# Nanobody mutants against a Balneatrix alpica diphosphokinase

The target is 2-amino-4-hydroxy-6-hydroxymethyldihydropteridine diphosphokinase from Balneatrix alpica.

Target sequence: MVKVWLGLGSNQQADYHIAAGLQALQQVFGHLRVSPIYRCAAVGFSGPAFYNLVVELHTDWSLDTLAQWLRQLEYRYGRPAQAQKYSGRTLDIDILSYADYCGSYPLAGRQRVQLPREDLLQPFVLAPLAALAPEACAPGQAQSCQQLWQLHFPAGLAGLNYEEVRLDWQAPLAIPQAS

Starting nanobody (both chains are numbered sequentially): QVQLQESGGGLVQAGGSLRLSCAASGGPIVLYDMAWFRQAPGKAREFAAGIQNIGGKTDYEDSVKGRFTISRDNAKNTMYLQMNSLKPEDTAVYYCAAVQLIDFDVMRREELYDYWGKGTQVTVSS

Backbone model:
Amino acid sequence: MVKVWLGLGSNQQADYHIAAGLQALQQVFGHLRVSPIYRCAAVGFSGPAFYNLVVELHTDWSLDTLAQWLRQLEYRYGRPAQAQKYSGRTLDIDILSYADYCGSYPLAGRQRVQLPREDLLQPFVLAPLAALAPEACAPGQAQSCQQLWQLHFPAGLAGLNYEEVRLDWQAPLAIPQAS
Amino acid sequence: QVQLQESGGGLVQAGGSLRLSCAASGGPIVLYDMAWFRQAPGKAREFAAGIQNIGGKTDYEDSVKGRFTISRDNAKNTMYLQMNSLKPEDTAVYYCAAVQLIDFDVMRREELYDYWGKGTQVTVSS
């Protein structure tokens, strides 16, 4: 079994879509380590606030199988209801790291993936990742996630206008409310 | 691309049971919604049971509901059909089928499935 970090995000009915994604992952992979969920208060031009978190899981699936299954999960639970919702992010799931893979790897459909993900040091990834695995080093990083967090974002969550969202994602899914 | 092979068919007396297996190769079944179809002599092929890969939601044709149970074992890369309380009208060639993504409300439409096994004969004697 190999260790995987996933980045999850949503800005459309985020409570519902994040919970649906986490429950589907737990059903398939069993035990998950789930980071705090952070929401960025809108700065400048805004749509709905974006939620971001990181999940750690273990799997014996190949990188290609995992990537394809995650795309199906995005489709199944985050499928847009209307054409205008194609601009929103109902459920995004990205592979941040897969085992010790470091480089560019082929996927089905003539696609490639860079691992660790190129945006690993972006605040919407690094904040939840450092909270989840402060002492771990991503492949290709000499410093721990906590060290990278303190180095790159010394003003912390407040400096980014990030706040933690509390979500009981293991509760039965509720049908999203119209608003 | 995934390849499917059914097994477990045979001759059984009415009231008996059989378990069909659909072994997959060339690809993992976790990537597929899957179904069993059956074709009785002189009849069109019809949906028997289906299962989605994510969430595990199942559907059954009315005449088999309560008697047949579809399941899958991702570790063995195999789908199953447990058939109990068999009747002579269950006599058919049973096919397993797969598709990477199918919505639940159209799971019974055979034309939407991309990959098919060669079938296994089930014969139920009176």

All structures and binding effects described here are computed, not measured.

## Mutant 1

Q: Binder Pro28 in CDR1 rests against target Thr65, while Gly56 in CDR2 has no steady contact. What does P28K/G56N do?

A: It ranks higher than the start and becomes the incumbent. Lys28 only grazes target Thr65, and Asn56 brushes target Gln27. Such light contacts do not explain the gain.

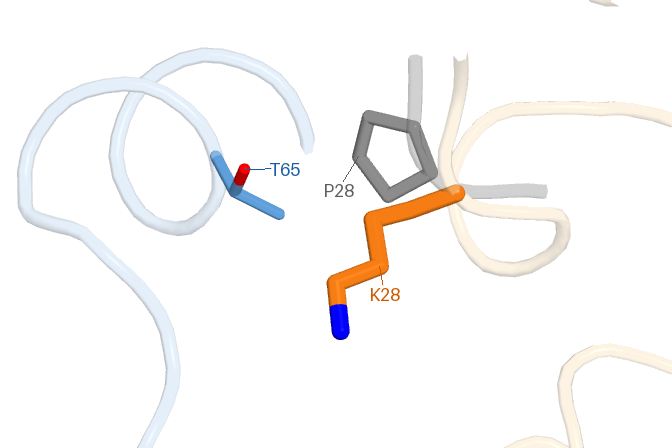
P28K beside target Thr65, with the old side chain gray, the new one orange and target residues blue. Dashes in these pictures mark polar contacts in a single prediction; the description keeps to bonds found in a majority of the models.

## Mutant 2

Q: In CDR3, binder Gln100 makes a backbone hydrogen bond with target Gln72, and Asp103 forms a salt bridge with target Arg79. How does Q100D/D103N fare?

A: Predicted binding is weaker, so the incumbent stays. Asp100 keeps the backbone bond, but neutral Asn103 has no lasting contact. Losing the charge pair is a plausible cause.

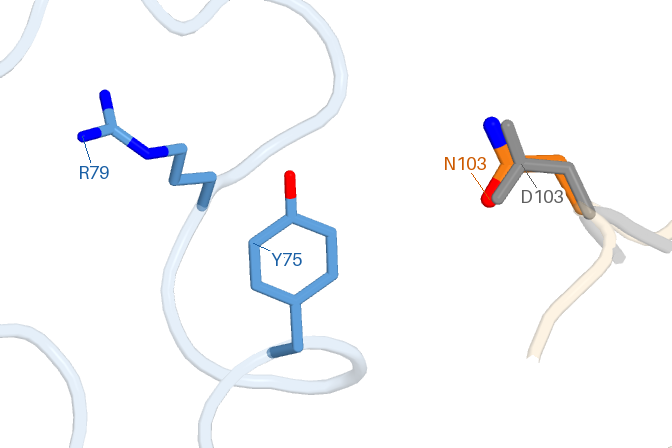
D103N with target Tyr75 and Arg79.

## Mutant 3

Q: Neither Asp105 nor Asp114 in the binder's CDR3 steadily touches the target. What follows from D105E/D114E?

A: The mutant is predicted to bind better, and both mutations carry forward. The glutamates keep the negative charge and add length, yet neither settles on the target, leaving the gain unexplained.

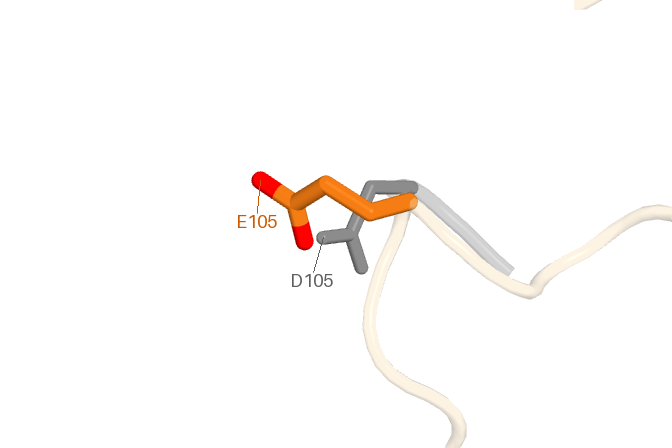
D105E, with no target residue near enough to draw.

## Mutant 4

Q: Binder Gln52 in CDR2 lies against target Arg76 and hydrogen-bonds to it, Lys57 has no steady contact, and Gln100 now skims target Gln68 and Gln72. What about Q52N/K57P/Q100D?

A: This mutant ranks higher and takes over as incumbent. Asn52 still meets target Arg76, without the hydrogen bond, and Asp100 makes a backbone bond with target Gln72. Binder Ile54 shifts from target Trp69 and Gln72 to Ala24 and Gln27, while binder Leu101 leaves target Gln72.

The loops may be better seated, though no single mutation can take the credit. Q100D also appeared in mutant 2, so it is not harmful in every setting.

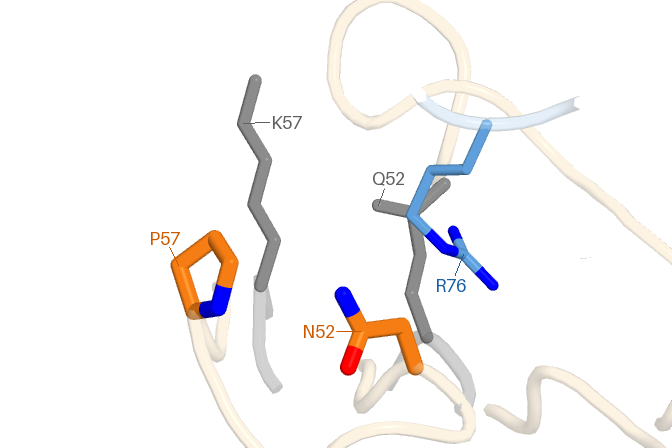
Q52N/K57P with target Arg76.

## Mutant 5

Q: Binder Ile54 sits against target Ala24 and Gln27, and Leu101 against target Arg76. How does I54V/L101D compare?

A: It is predicted to bind far worse and is dropped. Val54 keeps both partners, but Asp101 merely brushes target Tyr75. An acid might seem suited to a nearby arginine, yet no salt bridge appears. Leucine's nonpolar contact along the arginine may matter more, although the smaller valine could also cost something.

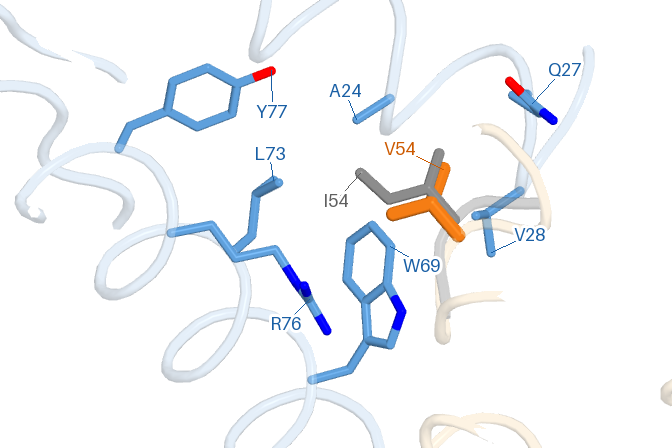
I54V among target residues including Ala24, Gln27 and Trp69.

## Mutant 6

Q: Binder Leu31 in CDR1 contacts target Gln68 and Trp69 and makes a backbone hydrogen bond with Gln72. Ile54 meets target Ala24 and Gln27, and Ile102 grazes target Arg76. What does L31P/I54D/I102A do?

A: It ranks far lower, and the model cannot place it reliably. Proline restricts the backbone, aspartate brings charge to a partly nonpolar patch, and alanine removes bulk. Any of these could contribute.

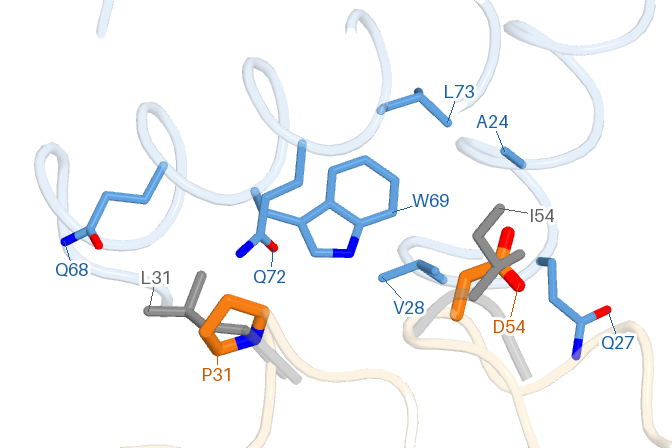
I54D/L31P laid onto the incumbent's pose, near target Ala24, Gln27, Gln68, Trp69 and Gln72.

## Mutant 7

Q: Binder Asp33 in CDR1 forms a salt bridge with target Arg76, while Glu105 has no steady partner. What happens with D33F/E105R?

A: Predicted binding is much weaker, with no dependable pose. Phenylalanine cannot form the salt bridge, and replacing two acids while adding an arginine probably suits this arginine-bearing surface poorly.

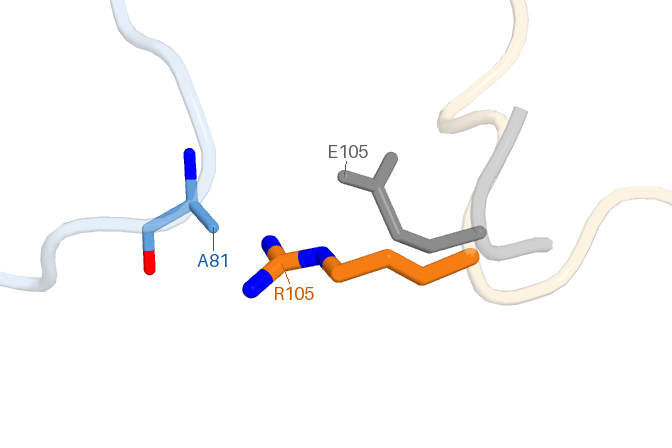
E105R laid onto the incumbent's pose, near target Ala81.

## Mutant 8

Q: In CDR2, binder Asn56 lightly touches target Gln27, and Thr58 has no regular contact. Where does N56D/T58V rank?

A: It ranks lower than the incumbent. Asp56 gains a hydrogen bond to target Gln27 and Val58 stays clear, but binder Asn52 loses its contact with target Arg76. The new bond may not repay that loss.

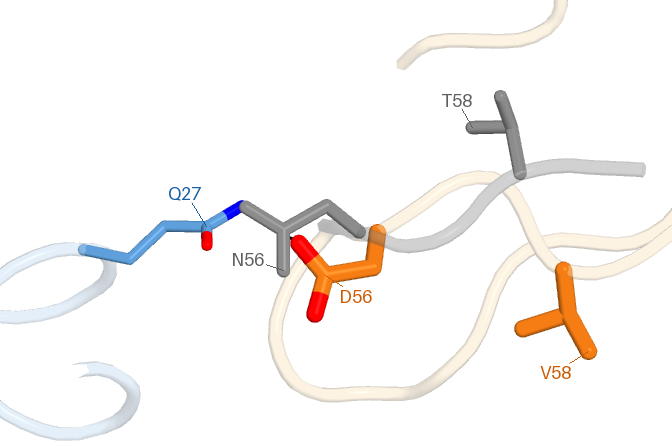
N56D/T58V with target Gln27.

## Mutant 9

Q: Binder Leu31 lies on target Gln68 and Trp69, both it and Asp100 make backbone bonds with target Gln72, and Leu101 meets target Arg76. How does L31V/D100E/L101P fare?

A: By the model, it is far less likely to bind. Val31 retains target Gln68 and the Gln72 bond but misses Trp69. Glu100 has no steady contact, and Pro101 rests on target Gln72 instead of Arg76. The leucines' reach may be needed, though all three positions lose something.

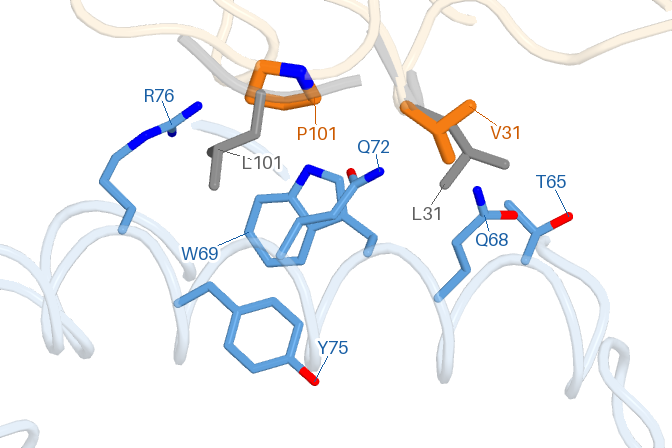
L31V/L101P with target residues including Gln68, Trp69, Gln72 and Arg76.

## Mutant 10

Q: Binder Asp33 pairs with target Arg76, Ile54 contacts target Ala24 and Gln27, and Glu105 has no steady partner. What comes of D33T/I54T/E105L?

A: The mutant is predicted to bind much worse, and its placement is uncertain. Threonine gives up the charge at 33 and nonpolar bulk at 54. As in mutant 7, both acids go together, so their roles cannot be separated.

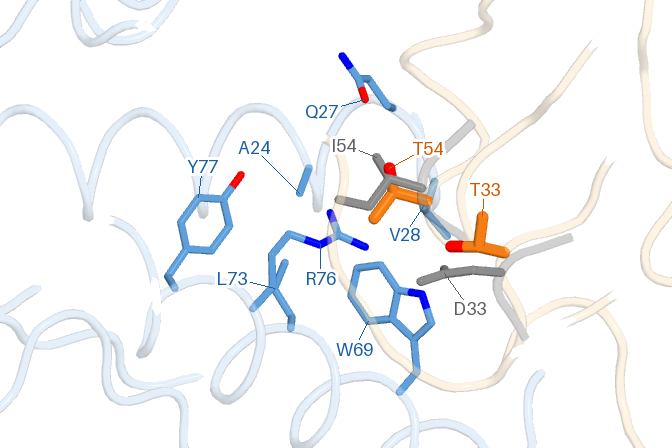
I54T/D33T with target residues including Ala24, Gln27 and Arg76.

## Mutant 11

Q: Binder Asn53 in CDR2 hydrogen-bonds to target Gln72 and Arg76 and makes a backbone bond with Trp69. Asp100 has its backbone bond with target Gln72. What does N53F/D100F do?

A: Predicted binding is weaker. Phe53 nestles against target Trp69, Gln72 and Leu73, while Phe100 hardly reaches Gln72. Target Arg76 loses both its salt bridge with binder Asp33 and its contact with binder Asn52. Aromatic packing seems a poor trade for this polar network.

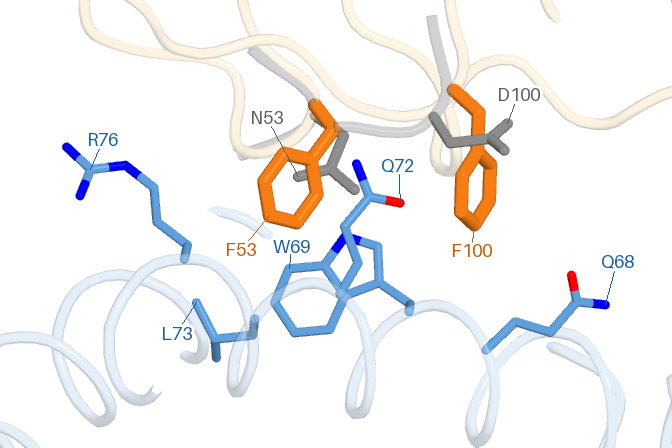
N53F/D100F with target Gln68, Trp69, Gln72, Leu73 and Arg76.

## Mutant 12

Q: Binder Asn52 leans on target Arg76, and Asp100 makes a backbone bond with target Gln72. How does N52A/D100S compare?

A: It ranks far below the incumbent. Ser100 preserves the bond, but Ala52 scarcely touches target Arg76, and binder Ile54 loses target Gln27. Alanine may be too small to support the loop, though the lost charge at 100 could also matter.

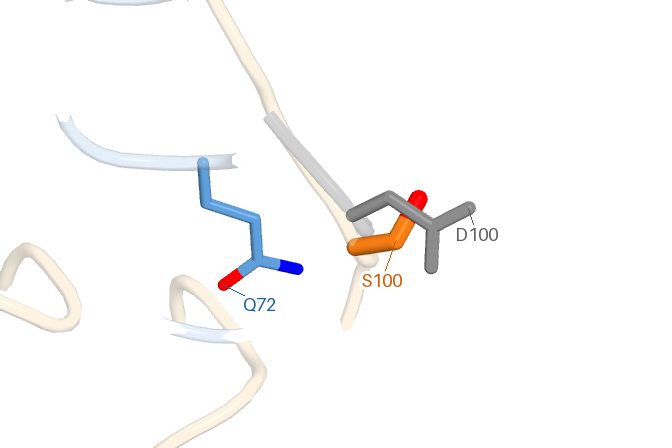
D100S with target Gln72.

## Mutant 13

Q: Binder Asn52 and Leu101 both rest against target Arg76. What is the effect of N52Y/L101I?

A: The mutant is much less likely to bind, by the model. Tyr52 still contacts target Arg76, but Ile101 moves to target Gln72 and Tyr75. Binder Ile54 swaps target Ala24 and Gln27 for Trp69, Gln72 and Arg76, partly reversing the shift in mutant 4. The larger ring or the altered branching may unseat the loops.

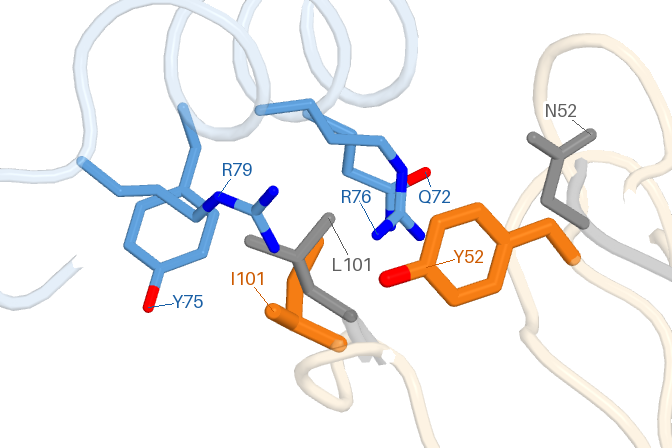
L101I/N52Y with target Gln72, Tyr75, Arg76 and Arg79.

## Mutant 14

Q: Binder Leu31 engages target Gln68, Trp69 and Gln72, Asn56 brushes target Gln27, and Leu101 meets target Arg76. Where does L31A/N56S/L101I land?

A: It ranks much lower, without a trustworthy pose. Alanine probably cannot cover target Trp69 as leucine does, and isoleucine at 101 already missed target Arg76 in mutant 13. The part played by Ser56 is unknown.

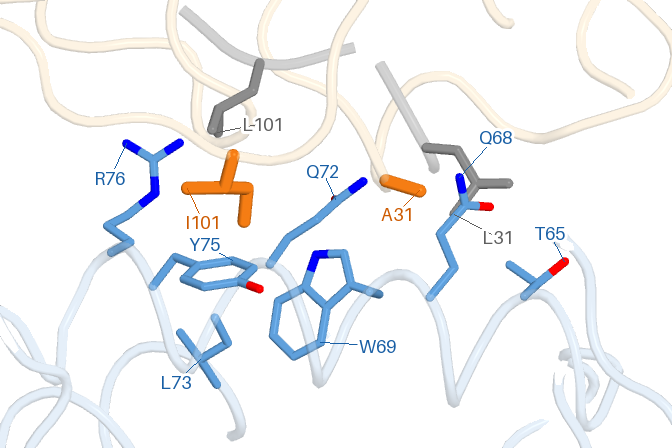
L31A/L101I with target residues including Gln68, Trp69, Gln72 and Arg76.

## Mutant 15

Q: Binder Asn52 touches target Arg76, whereas Glu105 has no lasting contact. What does N52R/E105D do?

A: Predicted binding is far weaker, and no convincing complex emerges. Arg52 would put a long, positive side chain beside target Arg76, inviting crowding and repulsion. It is the likelier cause, since earlier designs docked with Asp105.

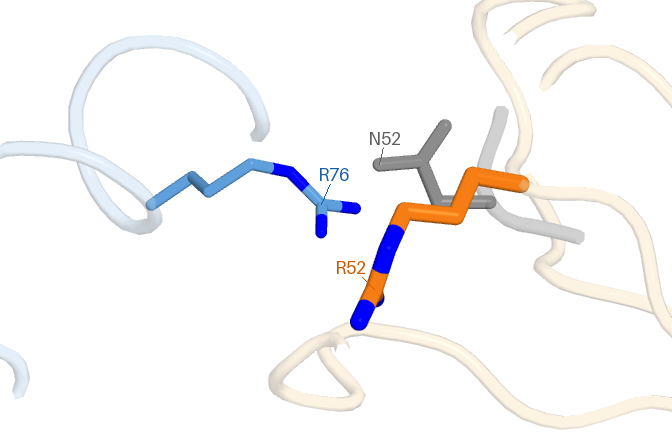
N52R with target Arg76.

## Mutant 16

Q: Binder Val30 in CDR1 sits against target Trp61, and Asn53 bonds with target Trp69, Gln72 and Arg76. How does V30Y/N53M fare?

A: It is predicted to bind far worse, and the model finds no secure placement. Methionine cannot reproduce asparagine's side-chain hydrogen bonds, and tyrosine may be too bulky beside target Trp61.

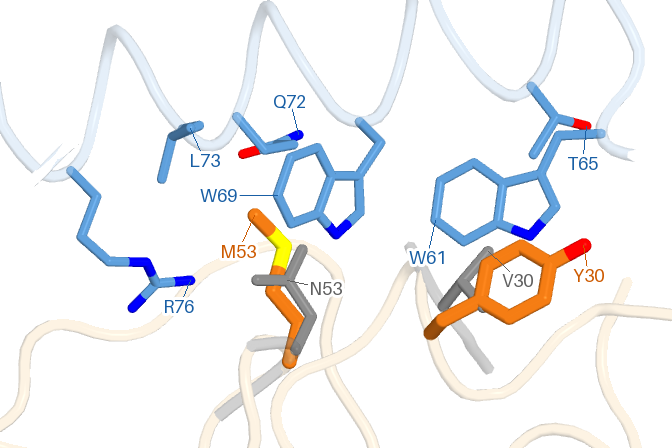
N53M/V30Y with target residues including Trp61, Trp69, Gln72 and Arg76.

## Mutant 17

Q: Binder Asn53 hydrogen-bonds with target Trp69, Gln72 and Arg76, and Ile54 lies on target Ala24 and Gln27. What follows from N53Y/I54Q?

A: The mutant ranks far lower and has no reliable pose. A large ring may disrupt the polar network at 53, as suspected with phenylalanine, while glutamine makes position 54 polar.

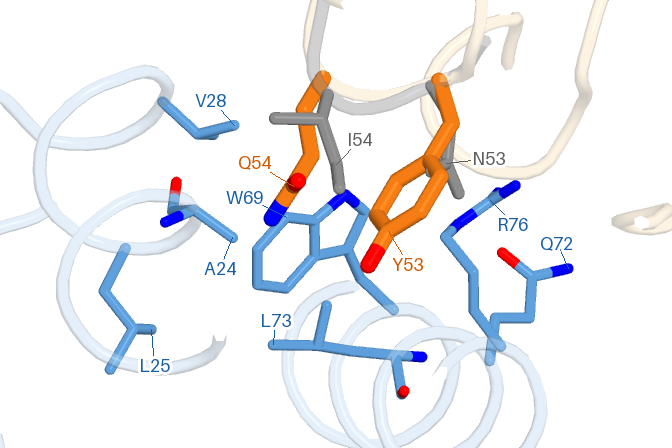
I54Q/N53Y laid onto the incumbent's pose, near target Ala24, Trp69, Gln72 and Arg76.

## The resulting design

Mutant 4 is the best overall. It carries P28K/Q52N/G56N/K57P/Q100D/D105E/D114E, ranks far higher than the start and has a confidently predicted interface.

Final sequence: QVQLQESGGGLVQAGGSLRLSCAASGGKIVLYDMAWFRQAPGKAREFAAGINNIGNPTDYEDSVKGRFTISRDNAKNTMYLQMNSLKPEDTAVYYCAAVDLIDFEVMRREELYEYWGKGTQVTVSS

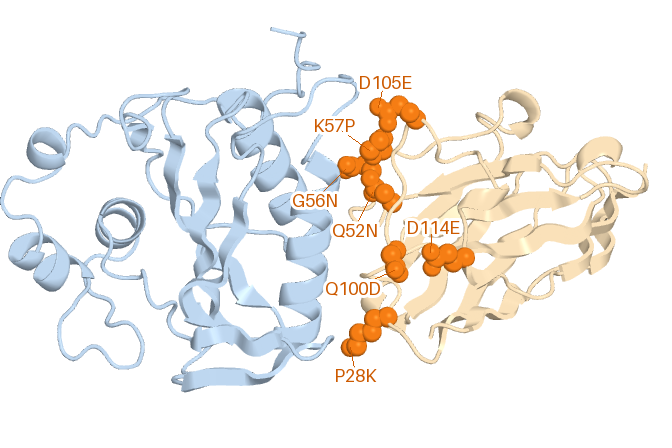
The final complex, with the target pale blue, the binder pale orange and side chains that differ from the start as orange spheres.

## What this target wants

The predictions favor a binder centered on the helical face bearing target Gln68, Trp69, Gln72 and Arg76. Every mutant combines mutations, so preferences at single positions are inferences.

Around target Arg76, they favor an acid at binder position 33, a medium-sized neutral amide at 52 and leucine at 101. Binder Asn53 links target Trp69, Gln72 and Arg76 through hydrogen bonds. Binder Leu31 and Asp100 add backbone bonds with target Gln72.

Aliphatic side chains complete the modelled fit: binder Val30 on target Trp61, Leu31 on target Gln68 and Trp69, and Ile54 on target Ala24 and Gln27. Keeping the binder's acids at 103 and 105 also looks prudent, although neither has a steady contact in the final complex.

The predictions argue against added positive charge near target Arg76, bulky replacements at binder positions 30, 52 and 53, shrinking 31 or 52, polar residues at 54, and reshaping Leu101. A new contact is no assurance of stronger predicted binding when established ones are lost.